# A nanobody against an Algimonas HPt domain protein

The target is an HPt domain-containing protein from Algimonas, possibly a single domain of it, and the binder is a nanobody. All structures and binding outcomes here are computed estimates, and none has been measured.

Target sequence: MSERQIDFDHLNKYVGGDVALTREIFGLFVHQTEMWGRGLDPASDDDVWESVTHSLKGSAKAVGAVNLATLCEAAEALVGDKRRMGARDVAVQNIEFAIEQIRTEIQRWEHAQSLKDLRGE

Starting nanobody: QVQLVESGGGSVQPGGSLRLSCVVSGYTFIIGAIGWFRQVPGKGLEWVSGIVLSSGTTYYADSVKGRFTISQDNAKNTVYLQMNSLKPEDTAMYYCAAGWLPFRAPELYEYWGKGTQVTVSS

Computed backbone of the complex, before any changes:
Amino acid sequence: MSERQIDFDHLNKYVGGDVALTREIFGLFVHQTEMWGRGLDPASDDDVWESVTHSLKGSAKAVGAVNLATLCEAAEALVGDKRRMGARDVAVQNIEFAIEQIRTEIQRWEHAQSLKDLRGE
Amino acid sequence: QVQLVESGGGSVQPGGSLRLSCVVSGYTFIIGAIGWFRQVPGKGLEWVSGIVLSSGTTYYADSVKGRFTISQDNAKNTVYLQMNSLKPEDTAMYYCAAGWLPFRAPELYEYWGKGTQVTVSS
């Protein structure tokens, strides 16, 4: 069984259980992972690689996606002398998988909220 | 390295207007969120307004809604805070901050300007 990818205790500290705000934050986060994911290219110059991985890390930390933030931090270091052959390819693979798990978790959360809406809750 | 520089602060009488500017430099690929925060000496930071740069979606604290307008000019890499109908309680140091999502908590913003003073007094 997969661990939860979103720390809802962290997120609720900042959104206070506001479903509409939470839905908006999740929508923006998903959009950002799509946008920055397209720029996540192992062949990129160090500056581009650092910018994209740093951005994914920052967005991940903000929503409480601790595993994604950790993967992005490790990826961010893969520049200069630490840019080893194949390391960025592995980092991209791991980051893309973590993003997929988060998107699935958000979809499950949205489905649960839709059921509550239908029940008047 | 992202840098933020605020300007446009000053002294005005109650009911007056000011427009703050936040010039953002140093980032190349990222559309995140810009927030305006304010601080009265001896108190914590108060979130005032925010904008998501990719969508243009704007947010306001209840205390400023209807009086303040946040906007962006992508050609100049600048975010503005138009402050109308100013009240003495709007007196504060105003900071712009850059983060990734439009949270209201200052600890979720990574980059900060040095602030610009707004004083509203008779």
């Amino acid at each position: 069984m997969s661990e939860r990818q979103i720390d809802f205790d962290h997120l609720n500290k900042y959104v206070g259980g506001d479903v509409a705000l939470t839905r908006e934050i999740f929508g923006l986060f998903v959009h950002q992972t799509e946008m920055w994911g397209r720029g996540l290219d192992p062949a990129s110059d160090d500056d581009v690689w650092e910018s994209v991985t740093h951005s994914l890390k920052g967005s991940a930390k903000a929503v409480g996606a601790v595993n994604l933030a950790t993967l992005c931090e490790a990826a961010e270091a893969l520049v200069g002398d630490k840019r080893r052959m194949g390391a960025r390819d592995v980092a991209v693979q791991n980051i893309e998988f973590a993003i997929e798990q988060i998107r699935t978790e958000i979809q499950r959360w949205e489905h649960a909220q839709s059921l509550k809406d239908l029940r008047g809750e | 390295q992202v840098q933020l520089v605020e300007s446009g602060g000053g002294s005005v009488q109650p009911g007056g207007s000011l427009r703050l500017s936040c010039v953002v430099s140093g980032y190349t690929f990222i559309i995140g969120a810009i927030g305006w925060f304010r601080q009265v000496p001896g108190k914590g930071l108060e979130w005032v307004s925010g904008i998501v740069l990719s969508s243009g979606t704007t947010y306001y604290a209840d205390s400023v809604k209807g009086r303040f307008t946040i906007s962006q000019d992508n050609a100049k890499n600048t975010v503005y805070l138009q402050m109308n109908s100013l009240k003495p309680e709007d007196t504060a140091m105003y900071y712009c901050a850059a983060g990734w999502l439009p949270f209201r908590a200052p600890e979720l913003y990574e980059y900060w300007g040095k602030g610009t003073q707004v004083t509203v007094s008779s």

Residues are numbered sequentially along each chain, without an antibody numbering scheme.

The starting design lies against a helical surface, mostly through CDR3. Its Trp100 rests on target Trp36 and the stretch from His54 to Ser59, while its backbone hydrogen-bonds to target Gln32. Binder Leu101, Pro102 and Phe103 cover a hydrophobic patch that includes target Leu11, Ile25, Leu28 and Phe29. Binder Ala105, Glu107 and Leu108 gather around target Tyr14, and binder Glu110 hydrogen-bonds to target His54. From CDR1, Ile30 meets target Trp36 and Ser55. From CDR2, Val52 meets target Leu28, and Tyr59 hydrogen-bonds to target Glu24.

Each mutant is built on the running best and compared with it. Every swap is in the binder.

## Around target Tyr14, His31 and His54

Q: Does Leu108Ala + Glu110Asp strengthen the binder's hold on the target?

A: No, predicted binding gets weaker. In CDR3, Ala108 still reaches target Tyr14, but Asp110 loses the hydrogen bond to target His54. Aspartate has the same charge on a shorter side chain, so reach may be the problem, though the smaller alanine could also contribute.

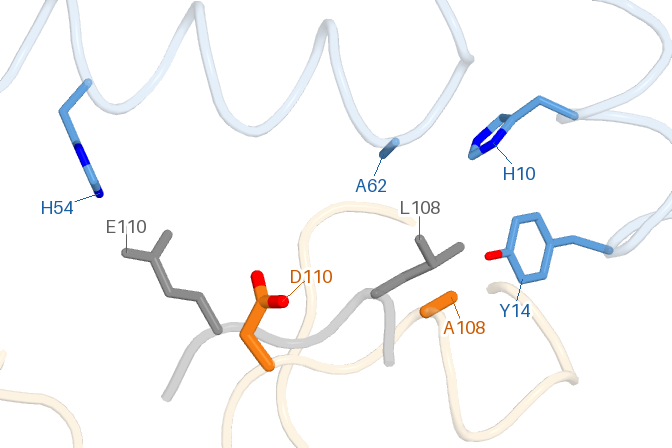
Leu108Ala + Glu110Asp near target Tyr14 and His54, with old side chains gray, new ones orange and target residues blue. Only one of the repeated predictions is pictured each time, with dashes for its possible hydrogen bonds; the text goes by what most predictions agree on, which may be fewer bonds.

Q: What is the effect of Ile31Tyr + Ser54Glu on binding?

A: Positive, by prediction. In CDR1, Ile31 had no lasting contact, whereas Tyr31 lies against target Met35 and Trp36 and makes a backbone hydrogen bond to target Gln32. In CDR2, Ser54 only grazed target His31, and the longer Glu54 hydrogen-bonds to it. An aromatic ring suits methionine and tryptophan, and a carboxylate suits histidine, so either swap could be responsible. Both are carried forward.

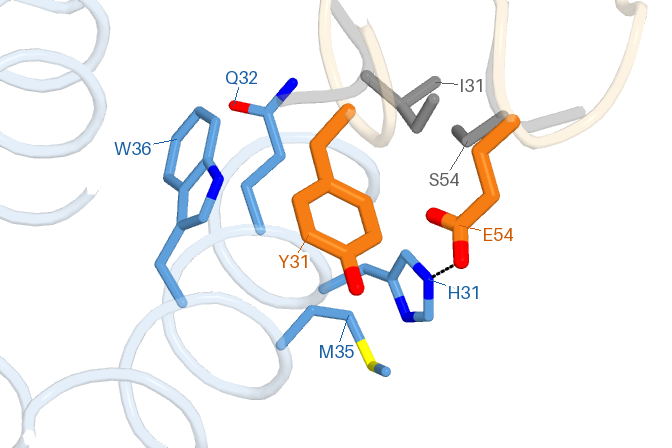
Ile31Tyr + Ser54Glu with target His31, Gln32, Met35 and Trp36.

Q: Would Tyr31Ile + Glu110Asn be worth keeping?

A: No, predicted binding declines sharply. The swaps remove the ring beside target Met35 and Trp36 and the carboxylate at target His54. The mutant cannot be placed reliably on the target, so its contacts are unknown. The starting design managed with Ile31, which suggests that Asn110 or the combination matters.

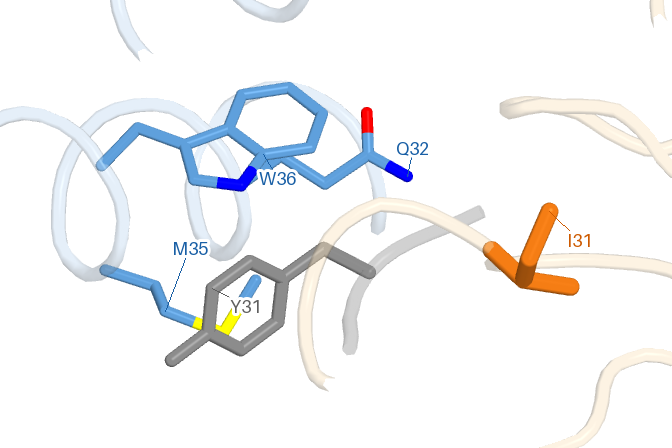
Tyr31Ile beside target Gln32, Met35 and Trp36.

Q: Does Tyr59His + Leu108Pro show enhanced affinity over the running best?

A: No, predicted affinity is comparable. Binder His59 keeps the hydrogen bond to target Glu24, though with less packing. Pro108 still meets target Tyr14, and binder Arg104 gains contact with target Leu21. The new side chains seem able to do much the same jobs. Neither is carried forward.

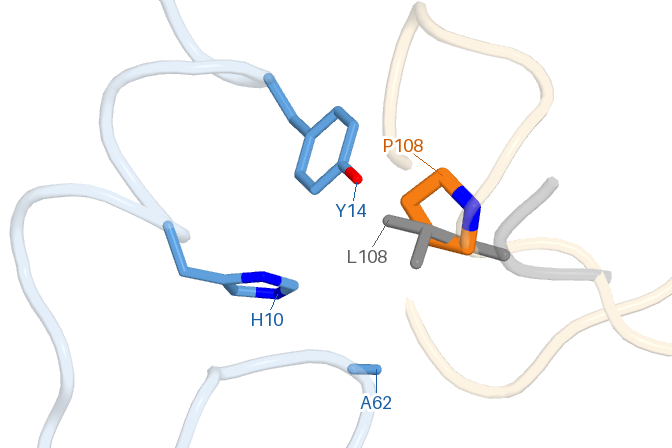
Leu108Pro with target His10, Tyr14 and Ala62.

## Around target Gln32 and Trp36

Q: After Thr28Asn + Trp100Tyr, how well does this binder bind?

A: Probably better than before, according to the prediction. In CDR1, Asn28 reaches target Trp36, which Thr28 did not. Tyr100 gives up contact with target Trp36 and His54, but keeps the backbone bond to target Gln32 and still covers target Ser55, Gly58 and Ser59. Binder Glu107 also gains a hydrogen bond to target Tyr14. The smaller ring may settle more easily against these small residues, but the swaps cannot be credited separately. This mutant becomes the running best.

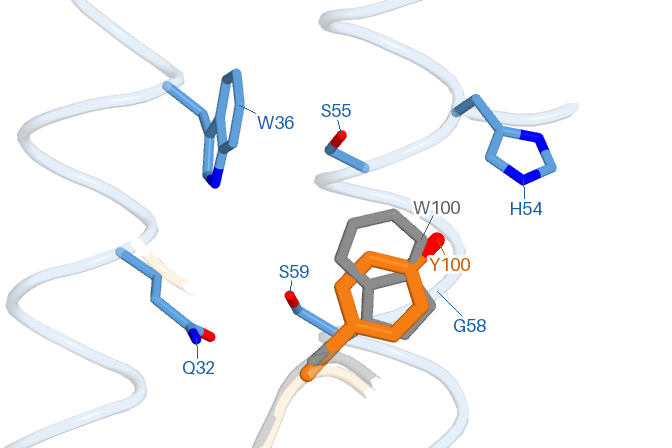
Trp100Tyr with target Gln32, Trp36, Ser55, Gly58 and Ser59.

## The CDR1 and CDR2 loops

Q: Does Gly32Pro + Gly56Ser retain, exceed or fall short of the binding of the running best?

A: It is predicted to fall short. Binder Gly32 had no persistent contact. Pro32 touches target Trp36, but its neighbour Tyr31 loses its hold on target Gln32, Met35 and Trp36. Proline restricts the backbone and may force CDR1 into another shape. Binder position 56, in CDR2, stays clear of the target with either residue.

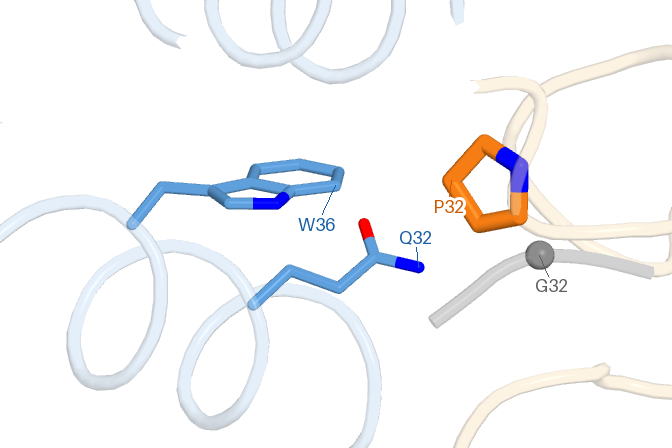
Gly32Pro beside target Gln32 and Trp36.

Q: Does Ser55Gly + Gly56Ser tighten the binder's grip?

A: No, modelled binding stays roughly where it was. Neither CDR2 position engages the target before or after, which probably explains the tolerance. This also points toward Pro32 as the cause of the previous decline. The running best is unchanged.

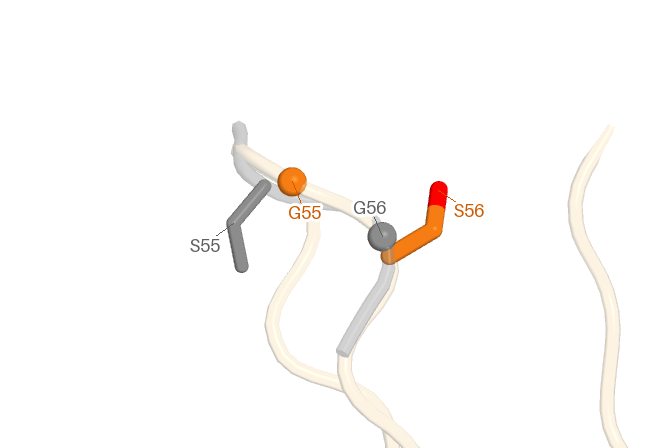
Ser55Gly + Gly56Ser, with no target residue near enough to draw.

Q: What does Gly32Pro + Ser55Gly do to binding?

A: The predicted effect is negative. Binder Pro32 meets target Gln32 and Trp36, while Gly55 stays out of contact. Once again binder Tyr31 loses its backbone bond and its packing. A new contact can apparently cost more than it brings when it dislodges a neighbour.

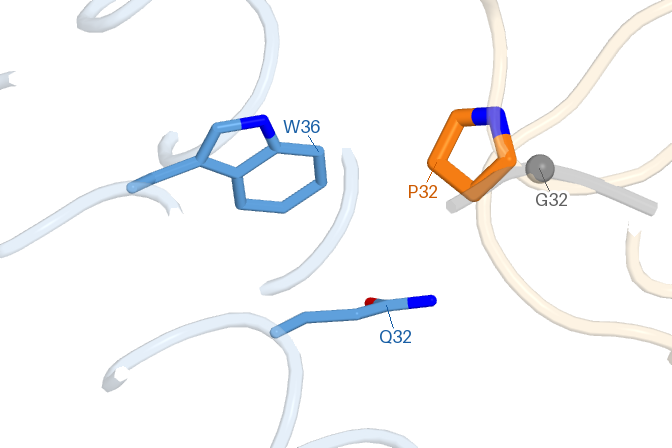
Gly32Pro with target Gln32 and Trp36.

Q: If Gly32Pro + Thr57Ser were adopted, would binding benefit?

A: No, it is expected to decline steeply. Binder Pro32 only brushes target Gln32, and Ser57 loses the faint touch that Thr57 had with target Glu24. The nanobody shifts, bringing Leu101 against target Ala62 while Tyr31 comes away again. That recurring loss implicates proline, though Ser57 may add to the damage.

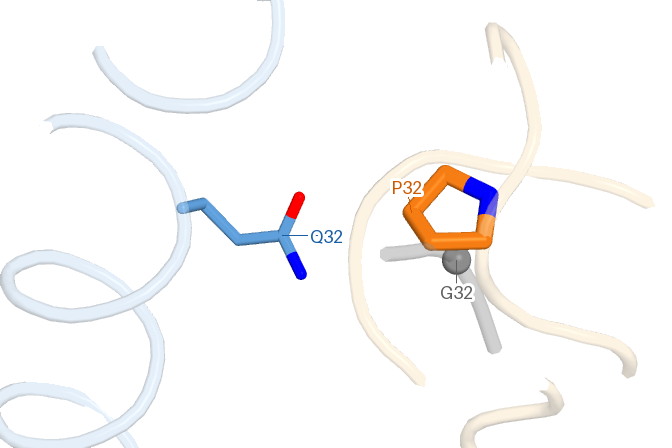
Gly32Pro near target Gln32.

## CDR3 and its neighbouring loops

Q: Is affinity enhanced in Thr57Ser + Tyr111Asp?

A: No, computed affinity is diminished. Binder Thr57 and Tyr111 only skimmed target Glu24 and His54, respectively, and their replacements lose even that. Binder Tyr100 gains a hydrogen bond to target His54 and Leu101 reaches target Gln32, but Tyr31 loses its backbone bond to Gln32. The original residues may help position the loops, although the contacts do not settle the cause.

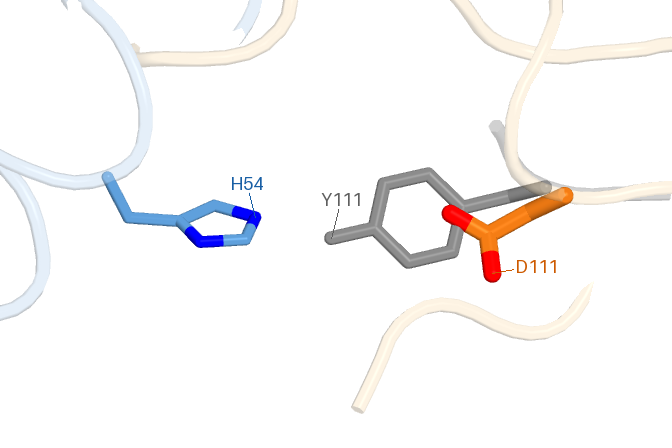
Tyr111Asp near target His54.

Q: How well does the binder bind after Tyr31Thr + Glu110Tyr?

A: Far less well, by prediction. The small Thr31 keeps target Met35 but loses target His31, Trp36 and the bond to Gln32. Tyr110 makes no hydrogen bond to target His54 and merely grazes target Gly58, Lys61 and Ala62. Binder Phe103 also leaves target Val15. Both swapped sites lose interactions, so both plausibly contribute.

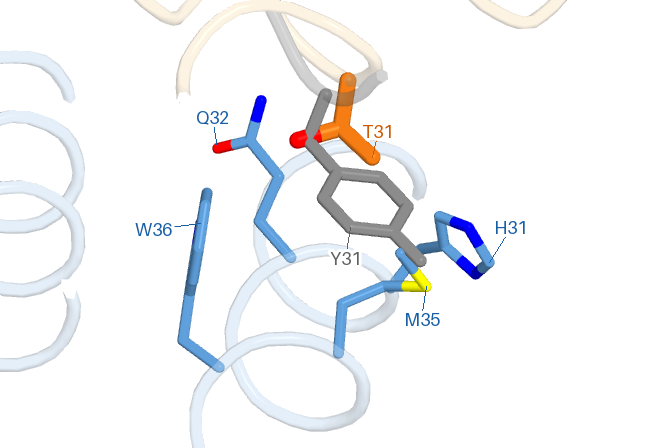
Tyr31Thr with target His31, Gln32, Met35 and Trp36.

Q: Does Tyr31Trp + Leu101Tyr match, beat or trail the running best?

A: It is predicted to trail far behind. Binder Trp31 preserves most of the tyrosine's contacts, apart from target His31. Tyr101 keeps the leucine's hydrophobic partners, reaches target Ala62 and Val63, and hydrogen-bonds to target Gln32 and Ser59. Meanwhile, binder Pro102 loses target Ile25. The richer contacts do not explain the result. A bulky, polar-tipped ring may crowd a site that suits leucine, but Trp31 could share the blame.

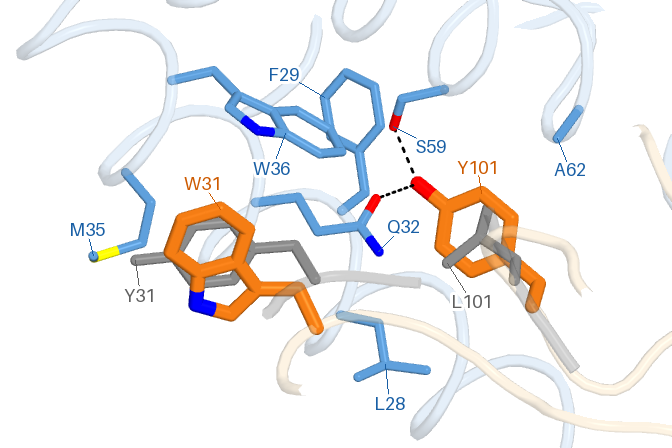
Tyr31Trp + Leu101Tyr with target Leu28, Phe29, Gln32, Met35, Trp36 and Ser59.

Q: Does Pro102Gly + Tyr111Leu strengthen binding?

A: No, modelled binding gets much weaker. Binder Pro102 sat against target Ile25 and Leu28, whereas Gly102 hardly reaches Leu28. Leu111 loses the light touch on target His54. The nanobody moves, and Tyr31 loses its contacts, while binder Ile30 and Tyr100 find new ones around target His54 and Ser55. Glycine removes both nonpolar surface and stiffness, which may unsettle CDR3, though its effect is not isolated.

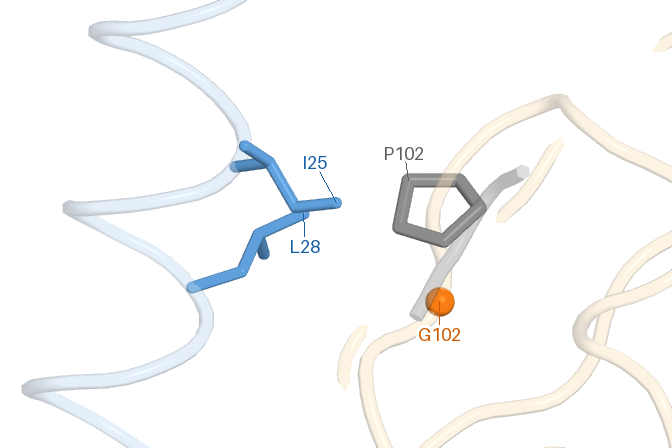
Pro102Gly with target Ile25 and Leu28.

Q: What is the effect of Ala33Phe + Gly56Ser?

A: Positive, in the prediction. Neither binder position, in CDR1 and CDR2 respectively, holds a contact with the target before or after. Binder Tyr100 regains target Trp36, while Tyr59 packs less against target Glu24 and Leu101 leaves target Ile25. These changes do not clearly explain the gain. Phe33 might support the loops from within, since Ser56 brought no gain in earlier pairings. Both swaps are carried forward.

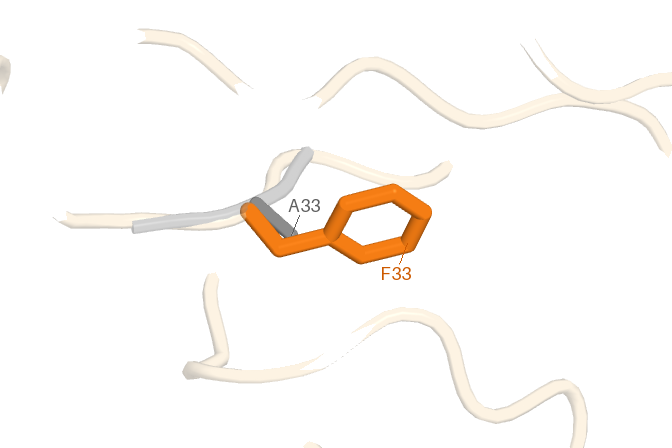
Ala33Phe, with no target residue close enough to show.

Q: Would Leu108Phe + Glu110Gln be worth adopting?

A: No, predicted binding drops a long way. Binder Phe108 keeps target Tyr14 and extends to target His10 and Ala62. Gln110 loses the hydrogen bond to target His54 and only brushes that residue and target Gly58. Glutamine has glutamate's length without its charge, so the carboxylate may matter as well as reach. Crowding by Phe108 remains possible.

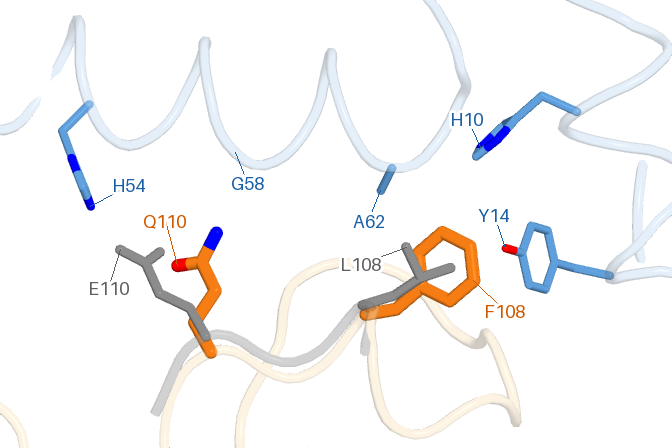
Leu108Phe + Glu110Gln with target His10, Tyr14, His54, Gly58 and Ala62.

## What this target wants from a binder

The best design overall carries Thr28Asn + Ile31Tyr + Ala33Phe + Ser54Glu + Gly56Ser + Trp100Tyr. It is predicted to bind far better than the start, with a confidently modelled interface.

Final nanobody: QVQLVESGGGSVQPGGSLRLSCVVSGYNFIYGFIGWFRQVPGKGLEWVSGIVLESSTTYYADSVKGRFTISQDNAKNTVYLQMNSLKPEDTAMYYCAAGYLPFRAPELYEYWGKGTQVTVSS

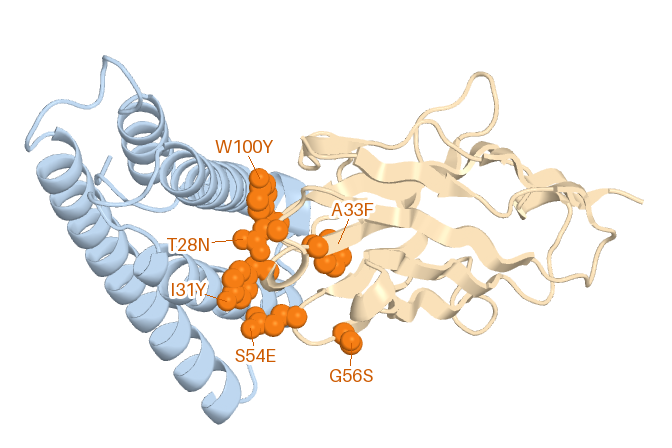
The final complex, with the target pale blue, the binder pale orange and side chains that differ from the start as orange spheres.

The predictions favor a nonpolar CDR3 centre, with Leu101, Pro102 and Phe103 covering the patch around target Ile25, Leu28, Phe29 and Val63. Beside it, they favor aromatic residues at binder positions 31 and 100, both tyrosines in the best design, lying against target Trp36 and bonding to target Gln32 through their backbones.

Around this centre, they favor long acidic side chains: binder Glu54 at target His31, Glu107 at target Tyr14 and Glu110 at target His54. Every mutant that replaced Glu110 fared worse, although each carried another swap. Binder position 59 appears to accept either tyrosine or histidine as a hydrogen-bond partner for target Glu24, and positions 55 and 56 tolerate glycine or serine.

The predictions argue against proline at binder position 32 and anything else that pulls Tyr31 away. With less certainty, they also disfavor tyrosine at 101, glycine at 102 and replacing Thr57 or Tyr111. Extra contacts alone do not ensure better predicted binding, so check what each swap costs its neighbours.